The target is an anti-sigma factor antagonist from Nocardiopsis.

Target sequence: MNHQFGHRGNAKNAPVRTRAWSAVRPASPTPRARPDYAGVAMPDLTILSTLHDTGRVLALNGEIDMATEQRFQEAVTEALTTQPHGRVVLDCADLRFIDSSGLRVLIRAHKTAREQQAVLAIAAPVHRILQTLRVTSLDTRIPVFTTVAEALSAPQMR

Starting minibinder sequence: EEEESEEEREERKRREIEFFEYLIMVLVRFLEYLIETGGDDELIEQLRKFLEYLRVKLEEAKSQ

Predicted complex (target, then binder):
């Protein structure tokens, strides 16, 4: 329950890239696990959409890559379409992997959200996901929060 | 108290190499996408610099 991080949730934590690159390091990498048998490629991405008073949360479980990109794109597009001027939060707590296929969906979704005056936010990325967002600078375009609750309640920052 | 053993240090270094290789792969594919779709030139230039940084870090890790 305690993330040792809630320690500075205010004024000085502007979403700037002030973190040193020396903090970028692997966490505990279980390889992408599924040495899939039989080629029944278990689509290793499950998305649960939940409507909250302050926005819609897409809980992402699994991996986003070329095999699951379309499912991710369809879910994000639908969420943005049903939340004009609203807030869509990508809950990444159980997202274990994202590659360039997923990143292009994110940048397109960001552009769509801006066009609709909506907010797209990312919550609870694990270390690998957070570092991927940082390396690709998507964390400077899409706000990233430690928890879903923070992402749902953040002031609109345009 | 006791720092990590030499075996633990070597394992951490291997994971570090794998992590940088992963990030480089993701970044290269993302750059290809942005260039192909006429993406933001400022972002493309920034990512090229990140890619160079990662390549240097990878070489440093391999040279140890």

All structures here are computed models, and the effects on binding are predicted from those models rather than measured.

## Mutant 1: F30K

I'd call F30K a predicted loser for binding the target. It replaces an aromatic ring in the binder's first helix with a flexible, positively charged side chain. Neither the starting design nor the mutant can be placed reliably on the target, so there are no contacts to explain the loss, although giving up nonpolar surface is a plausible cause. The starting design remains the running best.

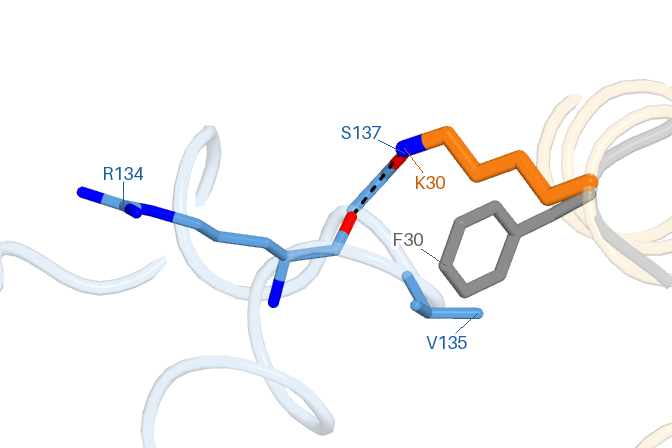
F30K near target Arg134, Val135 and Ser137, with the old binder laid onto the new pose; in the close-ups, old side chains are gray, new ones orange and target residues blue. In every panel, a dashed line is a polar contact in that particular model; the description keeps to bonds found in a majority of the models.

## Mutant 2: V26H

The V26H mutant is predicted to bind less tightly than the running best. A small, branched hydrophobic residue in the first helix becomes a larger, more polar ring. Either size or polarity could be responsible, but the binding geometry remains too uncertain to tell. The binder keeps Val26.

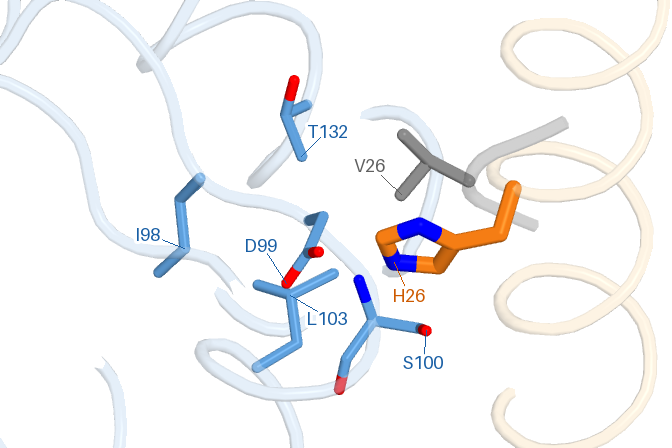
V26H with target Ile98, Asp99, Ser100, Leu103 and Thr132.

## Mutant 3: V26W, L27F and F50Y

With V26W, L27F and F50Y, the modelled grip on the target loosens. The first two mutations put bulky rings side by side in the first helix, and the third adds a hydroxyl to a ring in the second. No dependable pose emerges, and the loss cannot be assigned to any one of them. All three are dropped.

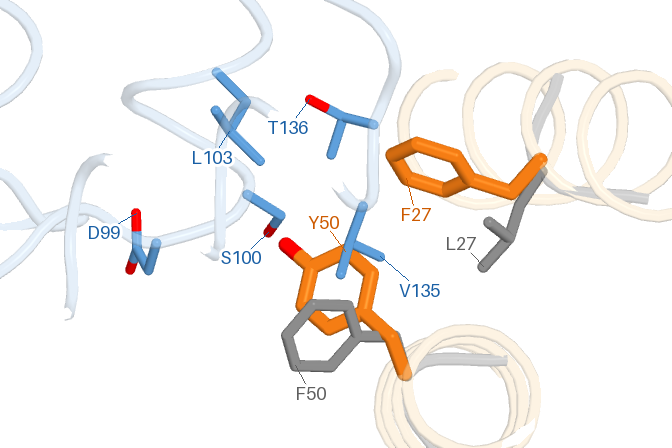
F50Y and L27F, with the old binder laid onto the new pose, beside target Asp99, Ser100, Leu103, Val135 and Thr136.

## Mutant 4: Y22T

Y22T comes out as a loser for predicted binding. Threonine is much shorter than tyrosine and is generally less comfortable in a helix, and either property might matter at this site in the first helix. With the binder's placement still unresolved, these remain guesses. The running best is unchanged.

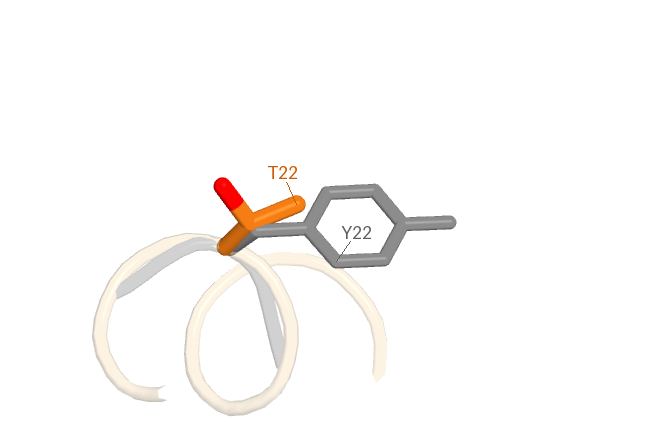
Y22T, with the old binder laid onto the new pose and no target residue close enough to draw.

## Mutant 5: E16D, F20Y and L43I

The mutant carrying E16D, F20Y and L43I is expected to bind more weakly than the running best. Each change is conservative: a shorter acid and an added hydroxyl in the first helix, and a shifted branch point in the second. There is no trustworthy interface from which to explain their combined cost, and none is carried forward.

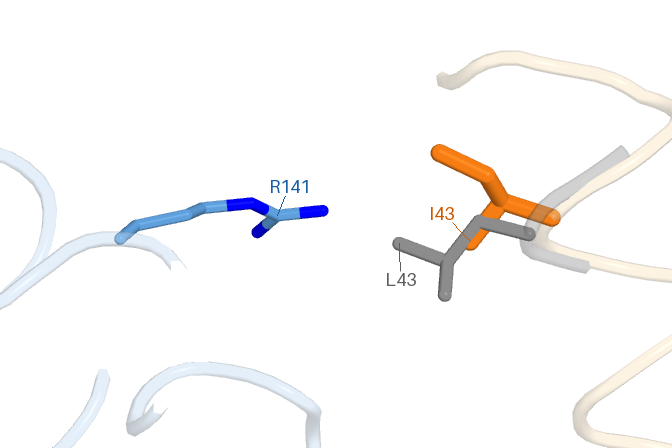
L43I near target Arg141, with the old binder laid onto the new pose.

## Mutant 6: L23K

The computed grip of the L23K mutant loosens. Like F30K, this mutation puts a charge in place of a hydrophobic side chain in the first helix. The two results suggest that this stretch needs a nonpolar surface, though no settled pose supports that inference yet. The binder keeps Leu23.

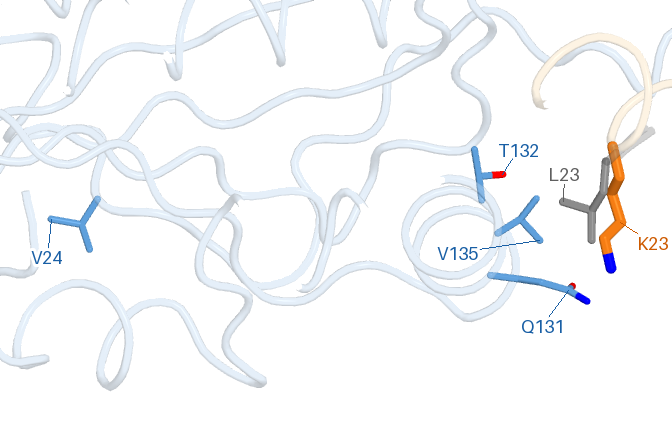
L23K with target Val24, Gln131, Thr132 and Val135.

## Mutant 7: F19A

I'd call F19A neutral for predicted binding. Removing a whole ring from the first helix makes little difference, and the binder still has no well-defined position on the target. A tie between two such designs says little about what the ring could do in a formed interface. The starting design, with its Phe19, stays the running best.

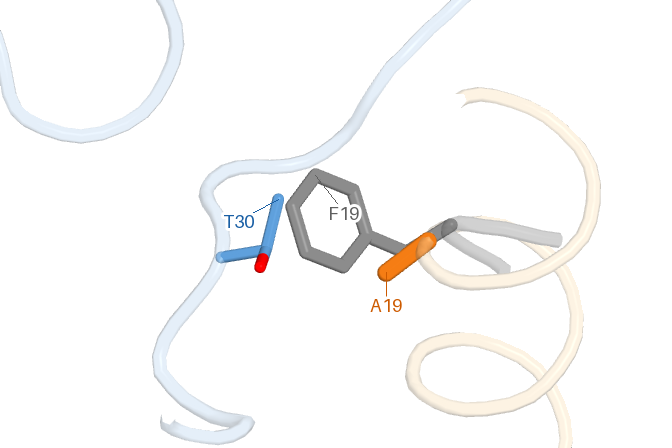
F19A near target Thr30, with the old binder laid onto the new pose.

## Mutant 8: Y22F

The Y22F mutant is predicted to bind far more tightly than the running best. For the first time the binder takes up a well-defined pose, with its Phe22 resting against target Phe97 and Arg128.

The only chemical difference is the loss of a hydroxyl. A likely reading is that the site suits a ring, which can lie against another aromatic or along an arginine side chain, but penalizes a polar group that must shed water without finding a partner. This also fits Y22T, which removes the ring while retaining a hydroxyl. Y22F is carried forward as the new running best.

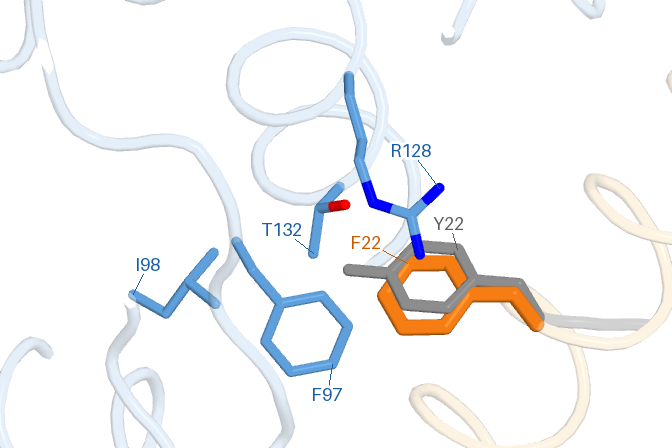
Y22F with target Phe97, Ile98, Arg128 and Thr132.

## Mutant 9: R12N, E18R and F30L

With R12N, E18R and F30L, the predicted grip tightens. All three lie in the first helix, but positions 12 and 18 make no lasting contact with the target before or after. Binder Phe30 lies against target Leu103, Arg104, Ile107, Thr136 and Leu138. In a shifted pose, Leu30 retains Leu103, Ile107 and Thr136.

Leucine may fit this largely nonpolar patch more easily than a rigid ring, and the patch's character would also account for the poor showing of lysine. Still, the other two mutations rearrange the binder's charges, so F30L cannot take the credit alone. All three enter the running best.

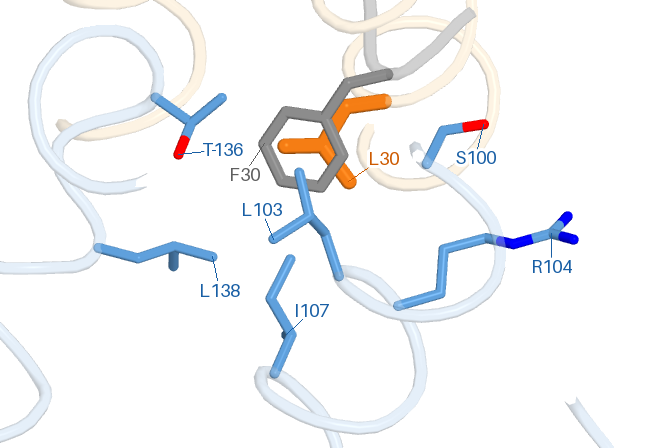
F30L with target Ser100, Leu103, Arg104, Ile107, Thr136 and Leu138.

## Mutant 10: L47N

L47N is a heavy loser for predicted binding. Leu47, in the binder's second helix, sits against target Thr136, and asparagine keeps that contact while adding a hydrogen bond to the Thr136 backbone. However, the pose moves. Binder Tyr33 loses its hydrogen bond to target Arg108 and meets Ile107, while binder Leu43 leaves target Arg141 and joins binder Gln46 against target Ser137.

The new hydrogen bond apparently does not repay the loss of a hydrophobic side chain and the rearrangement elsewhere. Leu47 stays.

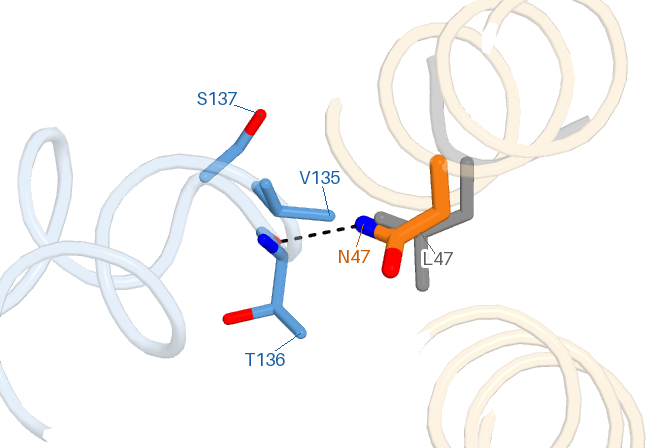
L47N with target Val135, Thr136 and Ser137.

## Mutant 11: R29H

The R29H mutant is computed to bind far less tightly than the running best. Arg29 in the binder's first helix only grazes target Ser100, yet with histidine there the binder no longer has a reliable pose. So light a contact does not explain so large an effect. Arginine's positive charge or its preference for helices may contribute, and it is retained.

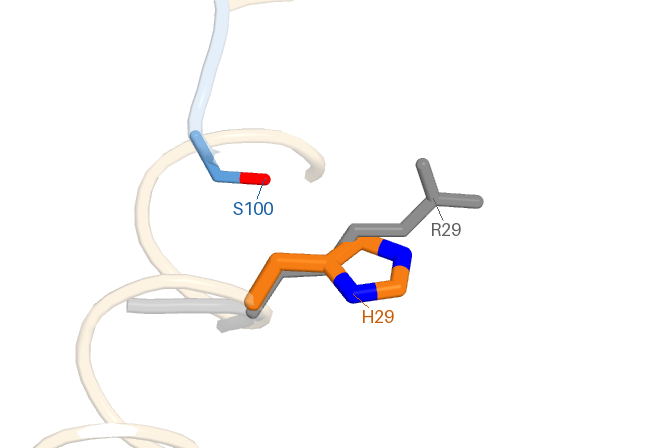
R29H near target Ser100, with the mutant laid onto the earlier design's pose.

## Mutant 12: Y53E

The modelled grip of the Y53E mutant neither tightens nor loosens. Tyr53 in the binder's second helix leans on target Trp21, whereas glutamate makes no persistent contact. This aromatic pairing seems to be dispensable, a reminder that a visible contact need not contribute much. The running best keeps Tyr53.

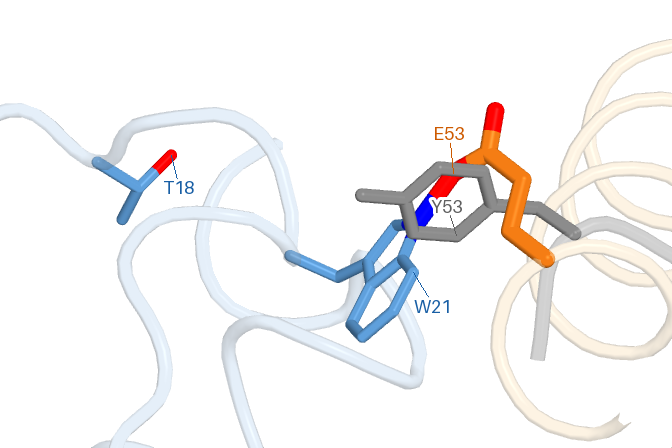
Y53E with target Thr18 and Trp21.

## Mutant 13: Y33M

I'd call Y33M a predicted loser by a wide margin. Tyr33, in the binder's first helix, lies against target Arg104 and forms a hydrogen bond with Arg108. With methionine, the placement of the whole binder becomes uncertain. Methionine offers neither a flat ring nor a hydroxyl, and this mutant alone cannot tell us which is missed more. Tyr33 stays.

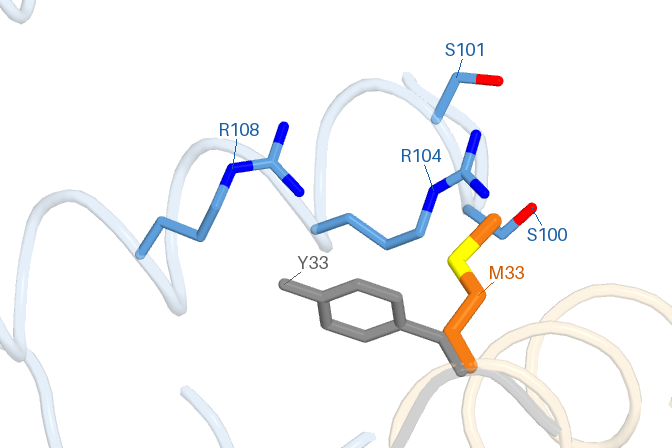
Y33M, with the mutant laid onto the earlier design's pose, beside target Ser100, Ser101, Arg104 and Arg108.

## Mutant 14: F50A

The F50A mutant is expected to bind more tightly than the running best. Phe50 in the binder's second helix contacts target Arg17, Trp21 and Val135, while alanine merely brushes Val135. The pose shifts, and binder Gln46 comes to rest on target Ser137.

Perhaps the large ring holds the helix away from a better seating. As with Y53E, giving up contact with target Trp21 carries no evident cost. F50A joins the running best.

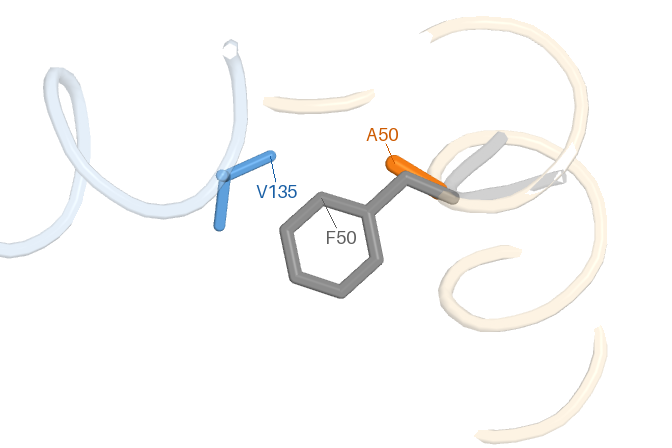
F50A near target Val135, with the old binder laid onto the new pose.

## Mutant 15: Y33F, I35T and E36R

With Y33F, I35T and E36R, the predicted grip is about the same. Of these first-helix positions, 35 and 36 have no stable contact with the target in either design. Binder Phe33 cannot make tyrosine's hydrogen bond, but it lies against target Arg104, Ile107 and Arg108. Nearby, binder Leu30 trades target Ile107 for Ser100.

Set beside Y33M, this suggests that the ring matters more than the hydroxyl at position 33, although the accompanying mutations could mask a cost. None of the three is adopted.

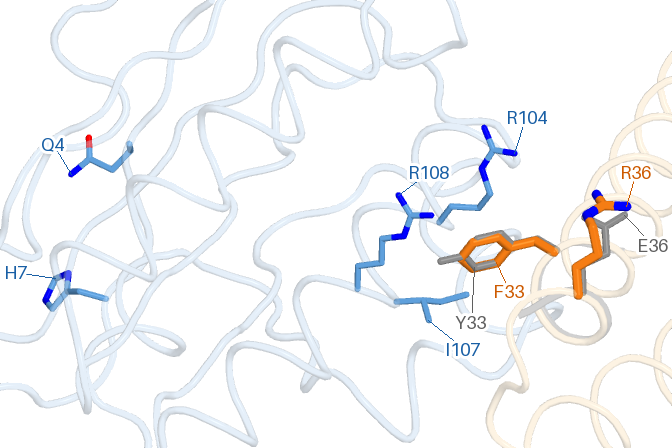
Y33F and E36R with target Gln4, His7, Arg104, Ile107 and Arg108.

## Mutant 16: F22M, L30T and L34M

The combination of F22M, L30T and L34M loses badly in predicted binding. In the running best, binder Phe22 now rests on target Phe97 and Asp99, but Met22 only skims Arg128. Binder Leu30 sits against target Leu103, Arg104, Ile107 and Thr136, whereas Thr30 makes just glancing contact with Ser100, Leu103, Ile107 and Thr136. Binder Met34 preserves leucine's contact with target Ile107.

As the pose shifts, binder Phe19 leaves target Arg128, and binder Gln46 loses a hydrogen bond to target Arg141. Poorer packing along the first helix, at positions 22 and 30, is the likely cause, though no mutation is tested separately. The running best stands.

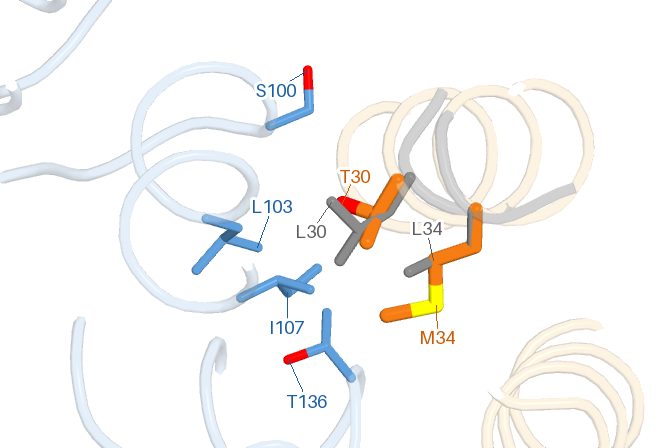
L30T and L34M, with the old binder laid onto the new pose, beside target Ser100, Leu103, Ile107 and Thr136.

## Mutant 17: R29E

The R29E mutant is predicted to bind much more weakly than the running best. Where binder Arg29 hardly reaches target Ser100, glutamate presses against it and forms a hydrogen bond, and the pose shifts. The local contacts look better, so they do not explain the result. Since histidine also fares poorly here, arginine's charge or length may matter indirectly, perhaps within the binder itself. Arg29 stays.

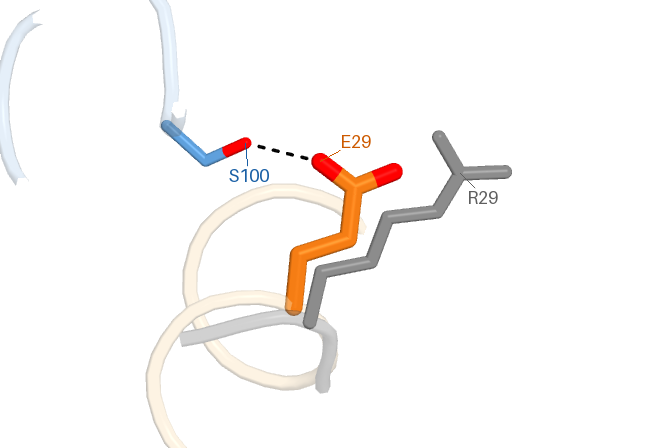
R29E near target Ser100, with the old binder laid onto the new pose.

## The overall best design

Mutant 14 is the overall best, carrying R12N, E18R, Y22F, F30L and F50A. It has a well-defined modelled interface and is predicted to bind far better than the starting design.

Final sequence: EEEESEEEREENKRREIRFFEFLIMVLVRLLEYLIETGGDDELIEQLRKALEYLRVKLEEAKSQ

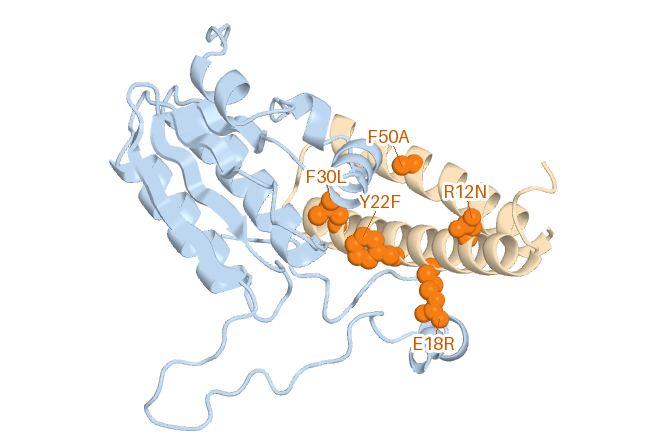
The whole final complex, with the target pale blue, the binder pale orange and the side chains that differ from the start as orange spheres.

## What this target wants from a binder

The predictions favor a first helix with a hydrophobic face and aromatic rings toward both ends of it. The clearest preference is for phenylalanine at binder position 22, against target Phe97 and Asp99. Position 33 also favors a ring, tyrosine or probably phenylalanine, beside target Arg104 and Arg108. Between them, leucine suits position 30, on the patch around target Leu103, Ile107 and Thr136, although that evidence comes from combined mutations.

The rest of this face is nonpolar too. Binder Phe19 meets target Arg128 and Gln131, binder Leu23 and Leu27 together cover target Thr132, Val135 and Thr136, and binder Val26 and Leu34 touch target Asp99 and Ile107, respectively.

In the second helix, the predictions favor leucine at position 47, against target Thr136, and a small residue at position 50. Target Arg141 is held by a salt bridge from Asp40 in the binder's loop, packing from binder Leu43 and a hydrogen bond from binder Gln46. Contact with target Trp21 appears optional.

The predictions argue against polar or charged replacements at binder positions 22, 23, 26, 30 and 47, against removing the ring at 33, and against replacing Arg29 despite its slight contact. On this target, they favor well-fitted nonpolar packing over an extra hydrogen bond that comes with a disturbed pose.